# Antibody Fv substitutions against ribosomal protein uL29

The target is large ribosomal subunit protein uL29 from a Chlamydiia bacterium.

Target sequence: MSRATELRDQTVEELEATASDLYKELFGLRNTIKGTGARAEKPHLFKEKRQAIARIHTVLREKKKAMSGA

Starting Fv, numbered sequentially along each chain: VH: EVQLLESGGRLVQPGGSLTLSCAASGFTFSDASMSWLRQAPGKGLEWVSGISSIILIEYYAASVKGRFTISRDNSKNTLYLQMNSLTADDTAVYYCAKGDGSGALPGVFGYWGQGTLVTVSS VL: DIQMTQSPSTLSASVGDRVNITCRASQSIKNKLAWYQQKPGKAPKFLMYKASNLNTGVPSRFSGSGSGTEFTLTISSLQPDDFATYYCQHYYDDLLTFGQGTKVEIK

The two are predicted to dock like this:
Amino acid sequence: MSRATELRDQTVEELEATASDLYKELFGLRNTIKGTGARAEKPHLFKEKRQAIARIHTVLREKKKAMSGA
Amino acid sequence: EVQLLESGGRLVQPGGSLTLSCAASGFTFSDASMSWLRQAPGKGLEWVSGISSIILIEYYAASVKGRFTISRDNSKNTLYLQMNSLTADDTAVYYCAKGDGSGALPGVFGYWGQGTLVTVSS
Amino acid sequence: DIQMTQSPSTLSASVGDRVNITCRASQSIKNKLAWYQQKPGKAPKFLMYKASNLNTGVPSRFSGSGSGTEFTLTISSLQPDDFATYYCQHYYDDLLTFGQGTKVEIK
């Protein structure tokens, strides 16, 4: 089952809560790197979280369009 | 310290219009989904409408769709409900509720205002 | 829409009694069920989520069970503070609905 299919089965509330958590995690990762001076330790975590957020926003936009246009 | 305060409930005639407001404090308003619920006198709870936090998706119960409009102003920490084409069936106490619970669980109503009474009567 | 049906509509009980309230969903909602308590003239109070998880500050005499379409709220030993109306609510999809309520009255 694809990641997009799993996201489309979730409610808007669930998707927005997940996106909010991911934004907070990204902010925490940026602050950790800034505070320690380390930078390359976690580049794949930044990419994975940004990609997860992008997928969630794609599904949220689809749901919004379906509710307003249909 | 979450506080929700509804206002604007009053007596209106059938076919009339009314806007309710809910002032919110004690939390980051823009992060929360928000809902309106209602309870007719002596009756049970009914979810009326909700609005999401990030992309502002609006939801309506079938009984109000096309007549009611939910909106929010995040700069004023205020939730609104515009009610049009009111009928006696819309008579109720209207509650403002925050859309997450104690563990940030989506879809539950952990915090409620005290309600504002709307009476639709000729 | 998913319909939620509670039984009984009214329940008479004494302090110390074990009380069970049933909620049925018209289709499976997995465990996505919440319970609320409401006293006259007050806003509802959130009790429980995921069918069985207590909200912070809810006494341990409250418990919940069930999944799919059948759910039960149990008060193991009824206290004076527990005379109220109880509502179930699903959050399985984006259109939320409540049960019609169960009033727990003093016998």
């Amino acid at each position: 089952m694809s990641r997009a299919t799993e996201l489309r089965d979730q409610t808007v509330e669930e998707l927005e809560a997940t996106a909010s958590d991911l934004y907070k995690e990204l902010f925490g990762l940026r602050n950790t790197i800034k505070g320690t001076g380390a930078r390359a330790e976690k580049p794949h975590l930044f990419k994975e979280k940004r990609q997860a957020i992008a997928r969630i926003h794609t599904v949220l936009r689809e749901k919004k369009k379906a509710m307003s246009g249909a | 310290e979450v506080q929700l305060l509804e206002s604007g409930g009053r007596l209106v005639q059938p076919g009339g219009s009314l806007t309710l407001s809910c002032a919110a404090s004690g939390f980051t308003f823009s992060d929360a989904s928000m809902s309106w619920l209602r309870q007719a006198p002596g009756k049970g709870l009914e979810w009326v409408s909700g609005i999401s936090s990030i992309i502002l998706i609006e939801y309506y119960a079938a009984s109000v769709k096309g007549r009611f409009t939910i909106s929010r102003d995040n700069s004023k920490n205020t939730l609104y409900l515009q009610m049009n084409s009111l009928t006696a069936d819309d008579t109720a106490v209207y509650y403002c509720a925050k859309g997450d619970g104690s563990g940030a669980l989506p879809g539950v109503f952990g915090y409620w205002g005290q309600g504002t009474l709307v009476t639709v009567s000729s | 829409d998913i319909q939620m049906t509670q039984s009984p509509s009214t329940l008479s009980a004494s302090v110390g009694d074990r009380v069970n309230i049933t909620c049925r969903a018209s289709q499976s909602i997995k465990n996505k069920l919440a319970w609320y308590q409401q006293k006259p003239g007050k806003a509802p109070k959130f009790l429980m989520y995921k069918a069985s998880n207590l909200n912070t500050g809810v006494p341990s005499r409250f418990s919940g069970s069930g999944s799919g379409t059948e759910f039960t709220l149990t008060i193991s030993s009824l206290q004076p503070d527990d005379f109220a109306t109880y509502y179930c609510q699903h959050y399985y999809d984006d259109l939320l609905t409540f049960g019609q309520g169960t009033k727990v009255e003093i016998k």

All structures and changes in binding described here are computed predictions, not measurements.

## 1. VH S53D

VH S53D is predicted to weaken binding greatly. In the starting design, this CDR-H2 serine hydrogen-bonds to target E16 through both backbone and side chain. The variant cannot be placed reliably, but a likely problem is that aspartate brings a negative charge up against the glutamate. The starting design remains the parent sequence.

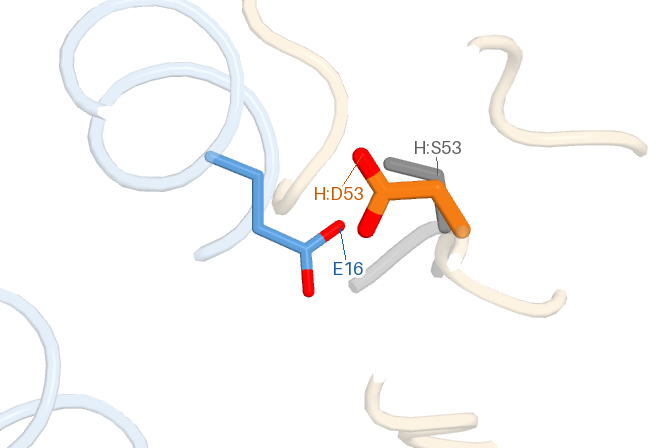
VH S53D laid onto the parent's pose near target E16, with the old side chain gray, the new one orange and the target residue blue. Throughout, dashed lines are the polar contacts of just the one model drawn; the text goes by what most predictions agree on, which may be fewer bonds.

## 2. VH S53W

Predicted affinity increases with VH S53W. Tryptophan gives up serine's side-chain hydrogen bond to target E16, keeps the backbone one and rests against target E16 and S20. Elsewhere, VL D94 gains a salt bridge to target K63. Either the added packing or the new charge pair may help in this background. This design becomes the parent sequence.

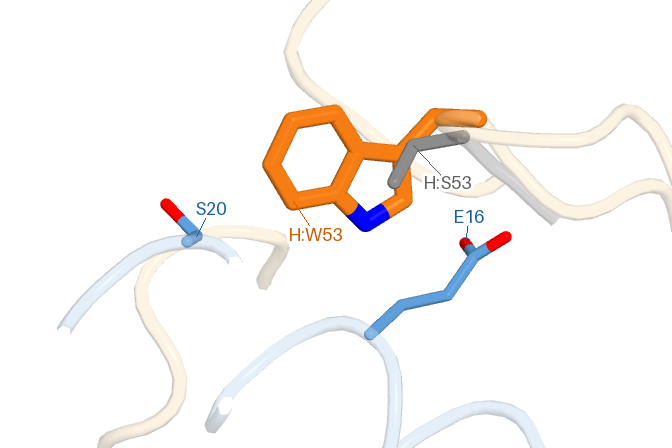
VH S53W with target E16 and S20.

## 3. VL D94N

With VL D94N, predicted affinity decreases sharply. The parent's CDR-L3 aspartate touches target T11, V12 and M67, hydrogen-bonds to the V12 backbone and pairs with K63. No dependable binding geometry emerges for asparagine. Because it is similar in size but neutral, the result suggests that the carboxylate itself matters, and VL D94 stays.

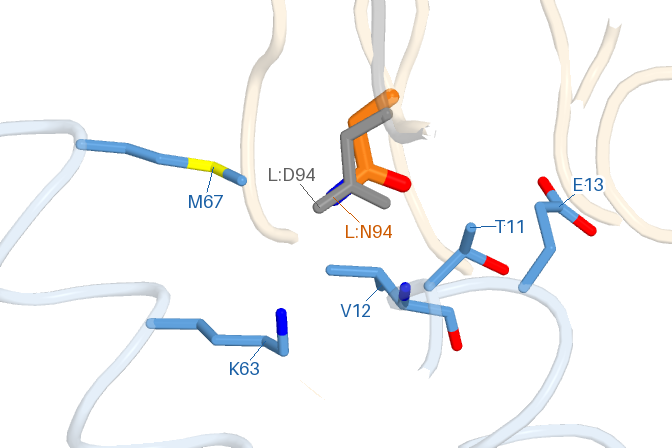
VL D94N superimposed on the parent's pose, with target T11, V12, E13, K63 and M67.

## 4. VL K32Y

A large decrease in predicted affinity follows VL K32Y. In CDR-L1, the lysine forms a salt bridge with target E14. How the variant would sit is uncertain, but neutral tyrosine cannot supply that charge pairing, which plausibly explains the loss. The parent sequence keeps lysine.

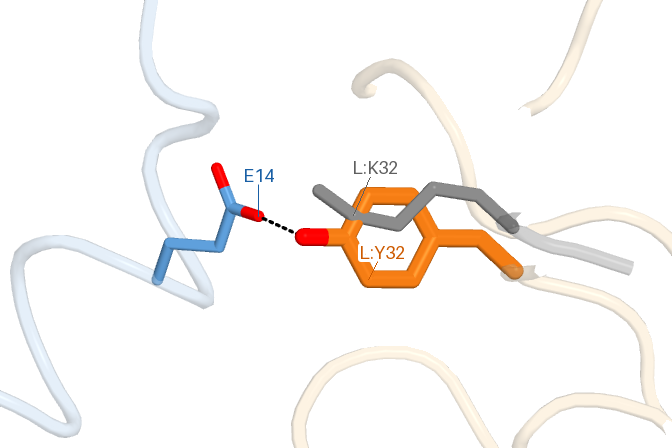
VL K32Y beside target E14.

## 5. VH G107R

VH G107R is predicted to weaken binding severely. The CDR-H3 glycine only grazes target E13, whereas arginine lies against it and forms a salt bridge. VH W53 also gains contacts with target E13 and S20. However, VH P106 loses its packing against target E14, and the bridge from VL D94 to target K63 breaks. Making room for arginine may disturb more than its charge repays, and the substitution is dropped.

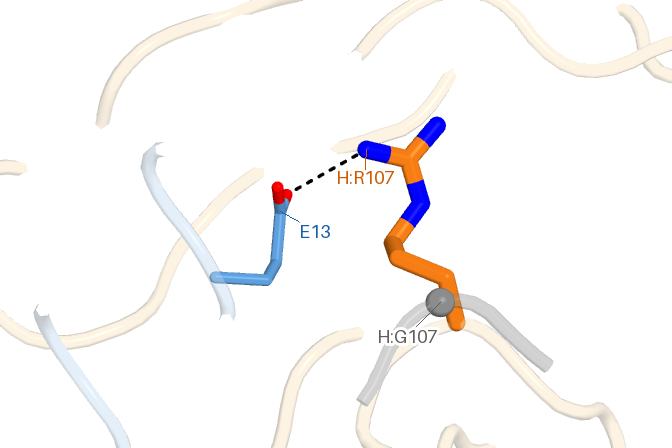
VH G107R beside target E13.

## 6. VH I55W and VH G103P

Together, VH I55W and VH G103P are predicted to strengthen binding. The isoleucine contacts target L60 and K64. Tryptophan gives up K64, including a backbone hydrogen bond, but spreads across target E16, A19, Y23, I53, I56, H57 and L60. It hydrogen-bonds to H57 and retains the backbone bond to E16.

In CDR-H3, proline settles against target A17, which glycine scarcely reaches. VH S52 gains packing with target E16, and VH I54 with target A19 and S20. The broad indole seems suited to this largely nonpolar helical surface, though the contributions of the two substitutions cannot be separated. Both enter the parent sequence.

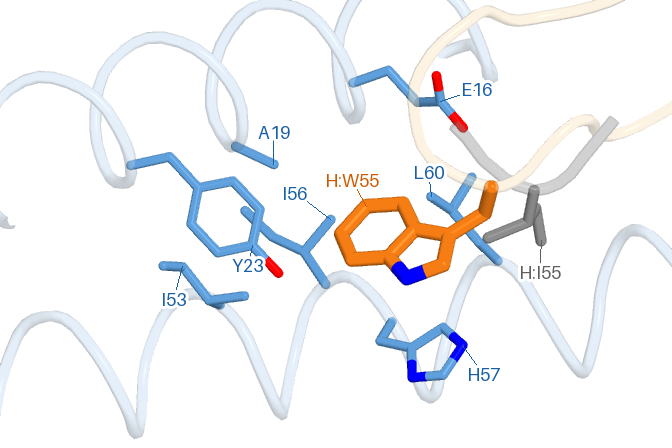
VH I55W among target E16, A19, Y23, I53, I56, H57 and L60.

## 7. VH S52T and VL D94Q

Predicted affinity decreases steeply when VH S52T is combined with VL D94Q. In the parent, VH S52 sits against target E16 and hydrogen-bonds to it, while VL D94 links the target's V12 backbone and K63. The new complex is too uncertain to interpret. Threonine's extra methyl may crowd E16, and glutamine removes a charge while adding length, so either could be responsible. Neither is kept.

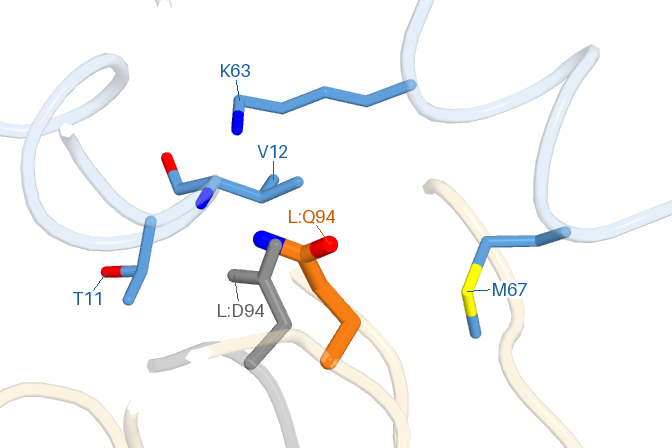
VL D94Q with target T11, V12, K63 and M67.

## 8. VH S52Y and VH W55F

Pairing VH S52Y with VH W55F is predicted to weaken binding greatly. Without a trustworthy model of the variant, only the parent's contacts offer clues. Tyrosine may be too bulky for serine's place beside target E16, while phenylalanine covers less surface than tryptophan and has no ring NH to bond with target H57. Their separate effects are unknown, and the parent sequence stands.

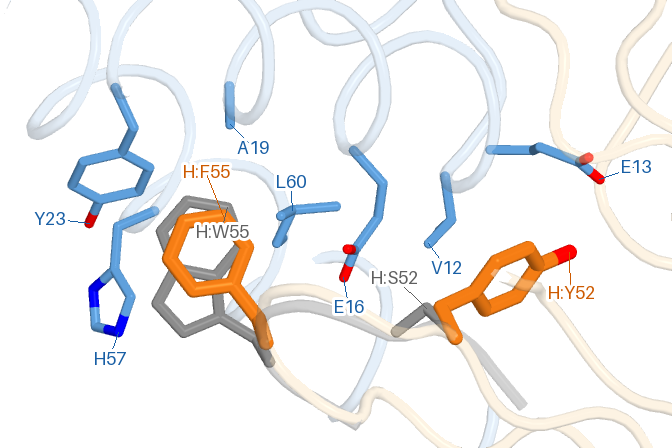
VH W55F and VH S52Y with target V12, E13, E16, A19, Y23, H57 and L60.

## 9. VH W55R and VL D94I

The design carrying VH W55R and VL D94I shows a large decrease in predicted affinity. Its position on the target is unresolved. Arginine would bring charge to the nonpolar patch around target I53, I56 and L60, and isoleucine's side chain cannot reproduce aspartate's bonds to target V12 and K63. Either mismatch could contribute, and both substitutions are discarded.

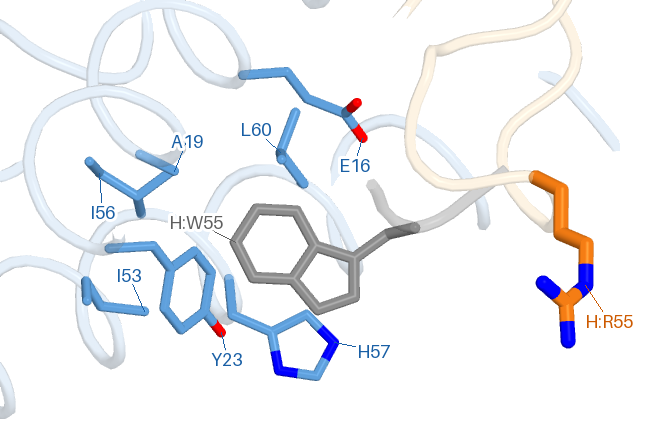
VH W55R laid onto the parent's pose, with target E16, A19, Y23, I53, I56, H57 and L60.

## 10. VH S102L

VH S102L leaves predicted affinity essentially unchanged. Neither serine nor leucine makes a lasting target contact from this CDR-H3 position, so the added hydrophobic surface apparently goes unused. VH I54 and W55 lose contact with target Y23 at little evident cost. The parent sequence retains serine.

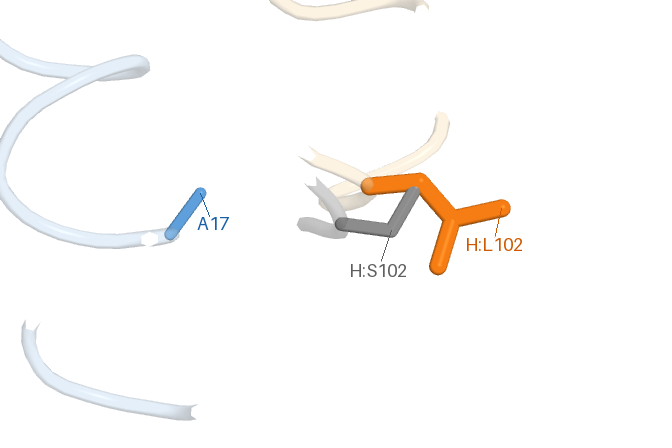
VH S102L with target A17.

## 11. VH I57L

Predicted affinity decreases with VH I57L. This CDR-H2 isoleucine lies against target V12 and K64, and leucine keeps both while adding L60. Meanwhile, VH W53 shifts its packing from target E16 and A17 to S20, and VH I54 loses target Y23. The different branching may unsettle the rest of the loop, outweighing the local gain. Isoleucine stays.

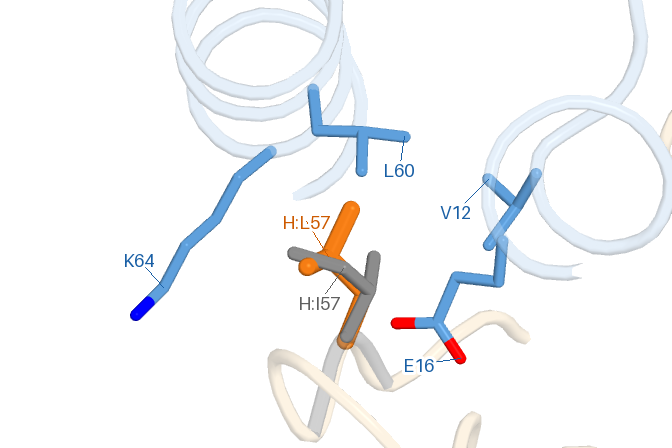
VH I57L with target V12, E16, L60 and K64.

## 12. VH W53S

The reversion VH W53S makes little difference to predicted affinity. Packing against target E16 and A17 disappears, but the side-chain hydrogen bond to E16 returns and the backbone bond persists. Tryptophan's earlier advantage therefore seems to depend on context, fading once VH W55 and P103 are present. The parent sequence keeps VH W53.

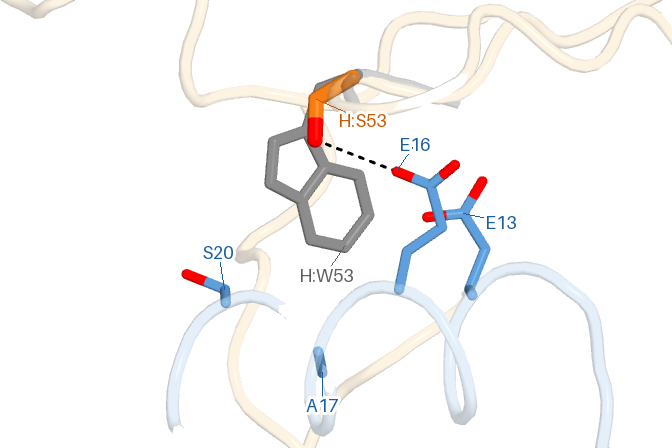
VH W53S with target E13, E16, A17 and S20.

## 13. VL Y91T and VL D94L

VL Y91T with VL D94L is predicted to weaken binding sharply. The parent's tyrosine only brushes target T11, whereas its aspartate bonds to the target's V12 backbone and K63. The variant has no reliable docked arrangement. Loss of the carboxylate is the likelier cause, given design 3, but a cost from VL Y91T cannot be excluded. Neither is carried forward.

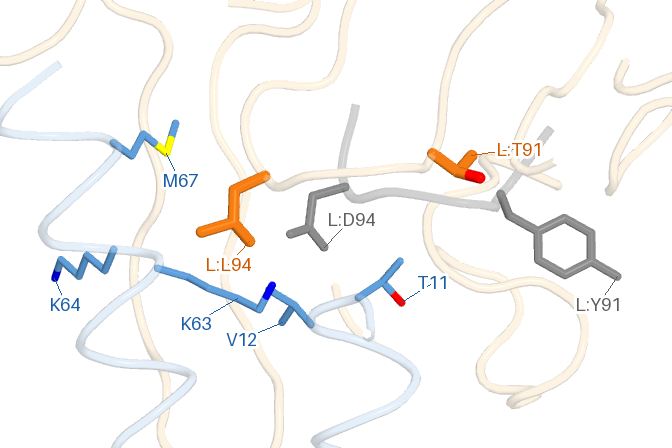
VL D94L and VL Y91T with target T11, V12, K63, K64 and M67.

## 14. VH W53F

VH W53F is predicted to strengthen binding. Phenylalanine preserves the backbone hydrogen bond and packing at target E16, and touches target S20 in place of A17. The smaller ring may fit this stretch of helix more comfortably. Tryptophan reaches the same residues in design 2, however, so contacts alone do not fully explain the gain. This design becomes the parent sequence.

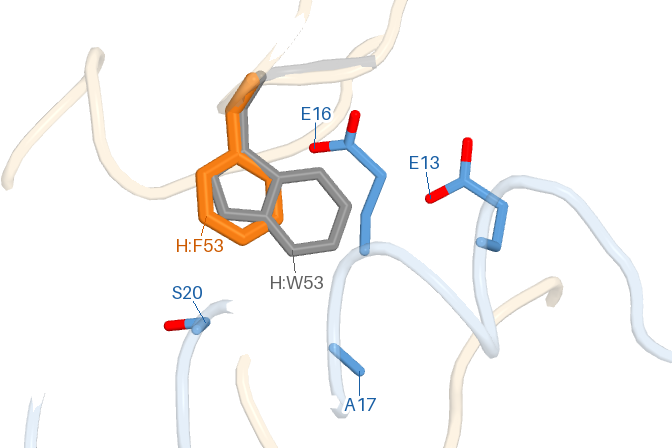
VH W53F with target E13, E16, A17 and S20.

## 15. VH S33K and VH W55Y

With VH S33K and VH W55Y, predicted affinity decreases greatly. In CDR-H1, lysine replaces serine's hydrogen bond to target E13 with packing and a salt bridge. Tyrosine still touches target H57 and L60, and adds packing at E16 and a backbone bond to K64, but loses A19, I53, I56 and the hydrogen bond to H57.

VH S52 and I54 also lose packing against target E16 and Y23, respectively, and VH Y59 loses its hydrogen bond to target E13. Reduced nonpolar coverage, crowding by lysine or both may be responsible. The parent sequence is unchanged.

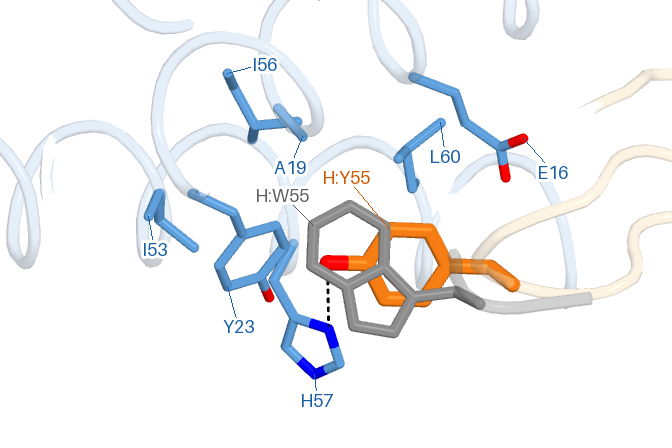
VH W55Y among target E16, A19, Y23, I53, I56, H57 and L60.

## 16. VL D93S

Predicted affinity holds about level with VL D93S. Both residues make only glancing contact with target T11. Unlike neighboring VL D94, this aspartate has no salt bridge to the target, which may be why its charge is dispensable. The substitution is not adopted.

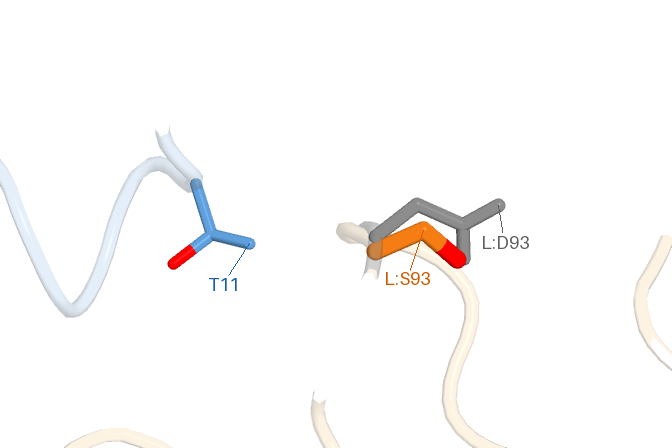
VL D93S near target T11.

## 17. VH D100A

VH D100A has no appreciable effect on predicted affinity. Neither side chain steadily engages the target from this CDR-H3 position. Around target E13, VH S33 trades its hydrogen bond for packing, VH G107 gains a backbone hydrogen bond and VH Y59 loses packing. These shifts may roughly cancel, and the parent sequence is retained.

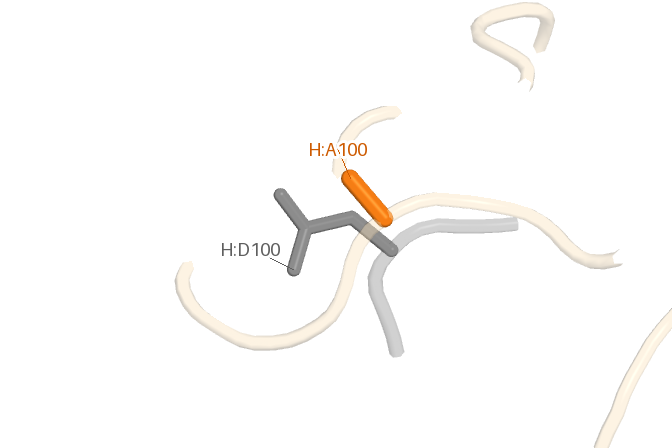
VH D100A, with no target residue close enough to be drawn.

## The final design and what the target favors

Design 14 is the best overall, carrying VH S53F, I55W and G103P relative to the start. Its predicted affinity is far higher than that of the starting design, and its interface is modelled with moderate confidence.

Final Fv: VH: EVQLLESGGRLVQPGGSLTLSCAASGFTFSDASMSWLRQAPGKGLEWVSGISFIWLIEYYAASVKGRFTISRDNSKNTLYLQMNSLTADDTAVYYCAKGDGSPALPGVFGYWGQGTLVTVSS VL: DIQMTQSPSTLSASVGDRVNITCRASQSIKNKLAWYQQKPGKAPKFLMYKASNLNTGVPSRFSGSGSGTEFTLTISSLQPDDFATYYCQHYYDDLLTFGQGTKVEIK

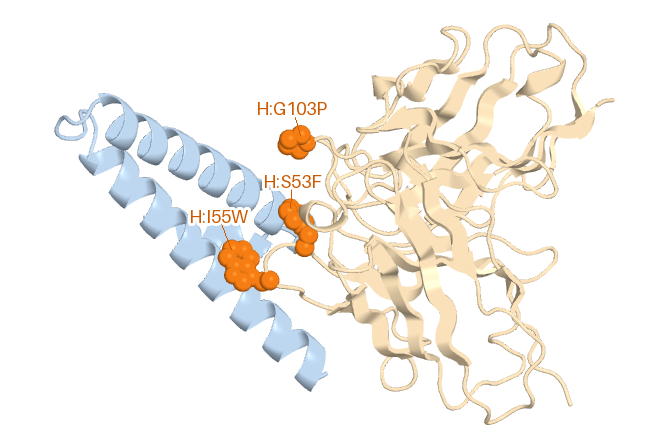
The whole final complex, with the target pale blue, the Fv pale orange and the side chains that differ from the start as orange spheres.

The predictions favor a CDR-H2 that holds target E16 through the small hydroxyl side chain of VH S52 and the backbone of VH residues 53 to 55, with hydrophobic side chains around it. At VH 55 they favor tryptophan, which spans target A19, I53, I56 and L60 and hydrogen-bonds to H57, although every substitution there comes paired with another. Phenylalanine is preferred at VH 53, and isoleucine over leucine at VH 57. VH P103 adds contact with target A17, but its own contribution is not isolated.

From VL, the predictions favor complementary charges: K32 facing target E14, and D94 facing target K63 while bonding to the V12 backbone. The substitutions tried at the peripheral positions VH 100, VH 102 and VL 93 change little.

They argue against removing either of those VL charges, placing an acid at VH 53 or putting arginine at VH 107. Larger residues at VH 33 and VH 52 also look risky, though that evidence comes only from paired substitutions. Both designs that add a salt bridge to target E13 lose contacts elsewhere and much of their predicted affinity, so a new contact is best judged together with what it displaces.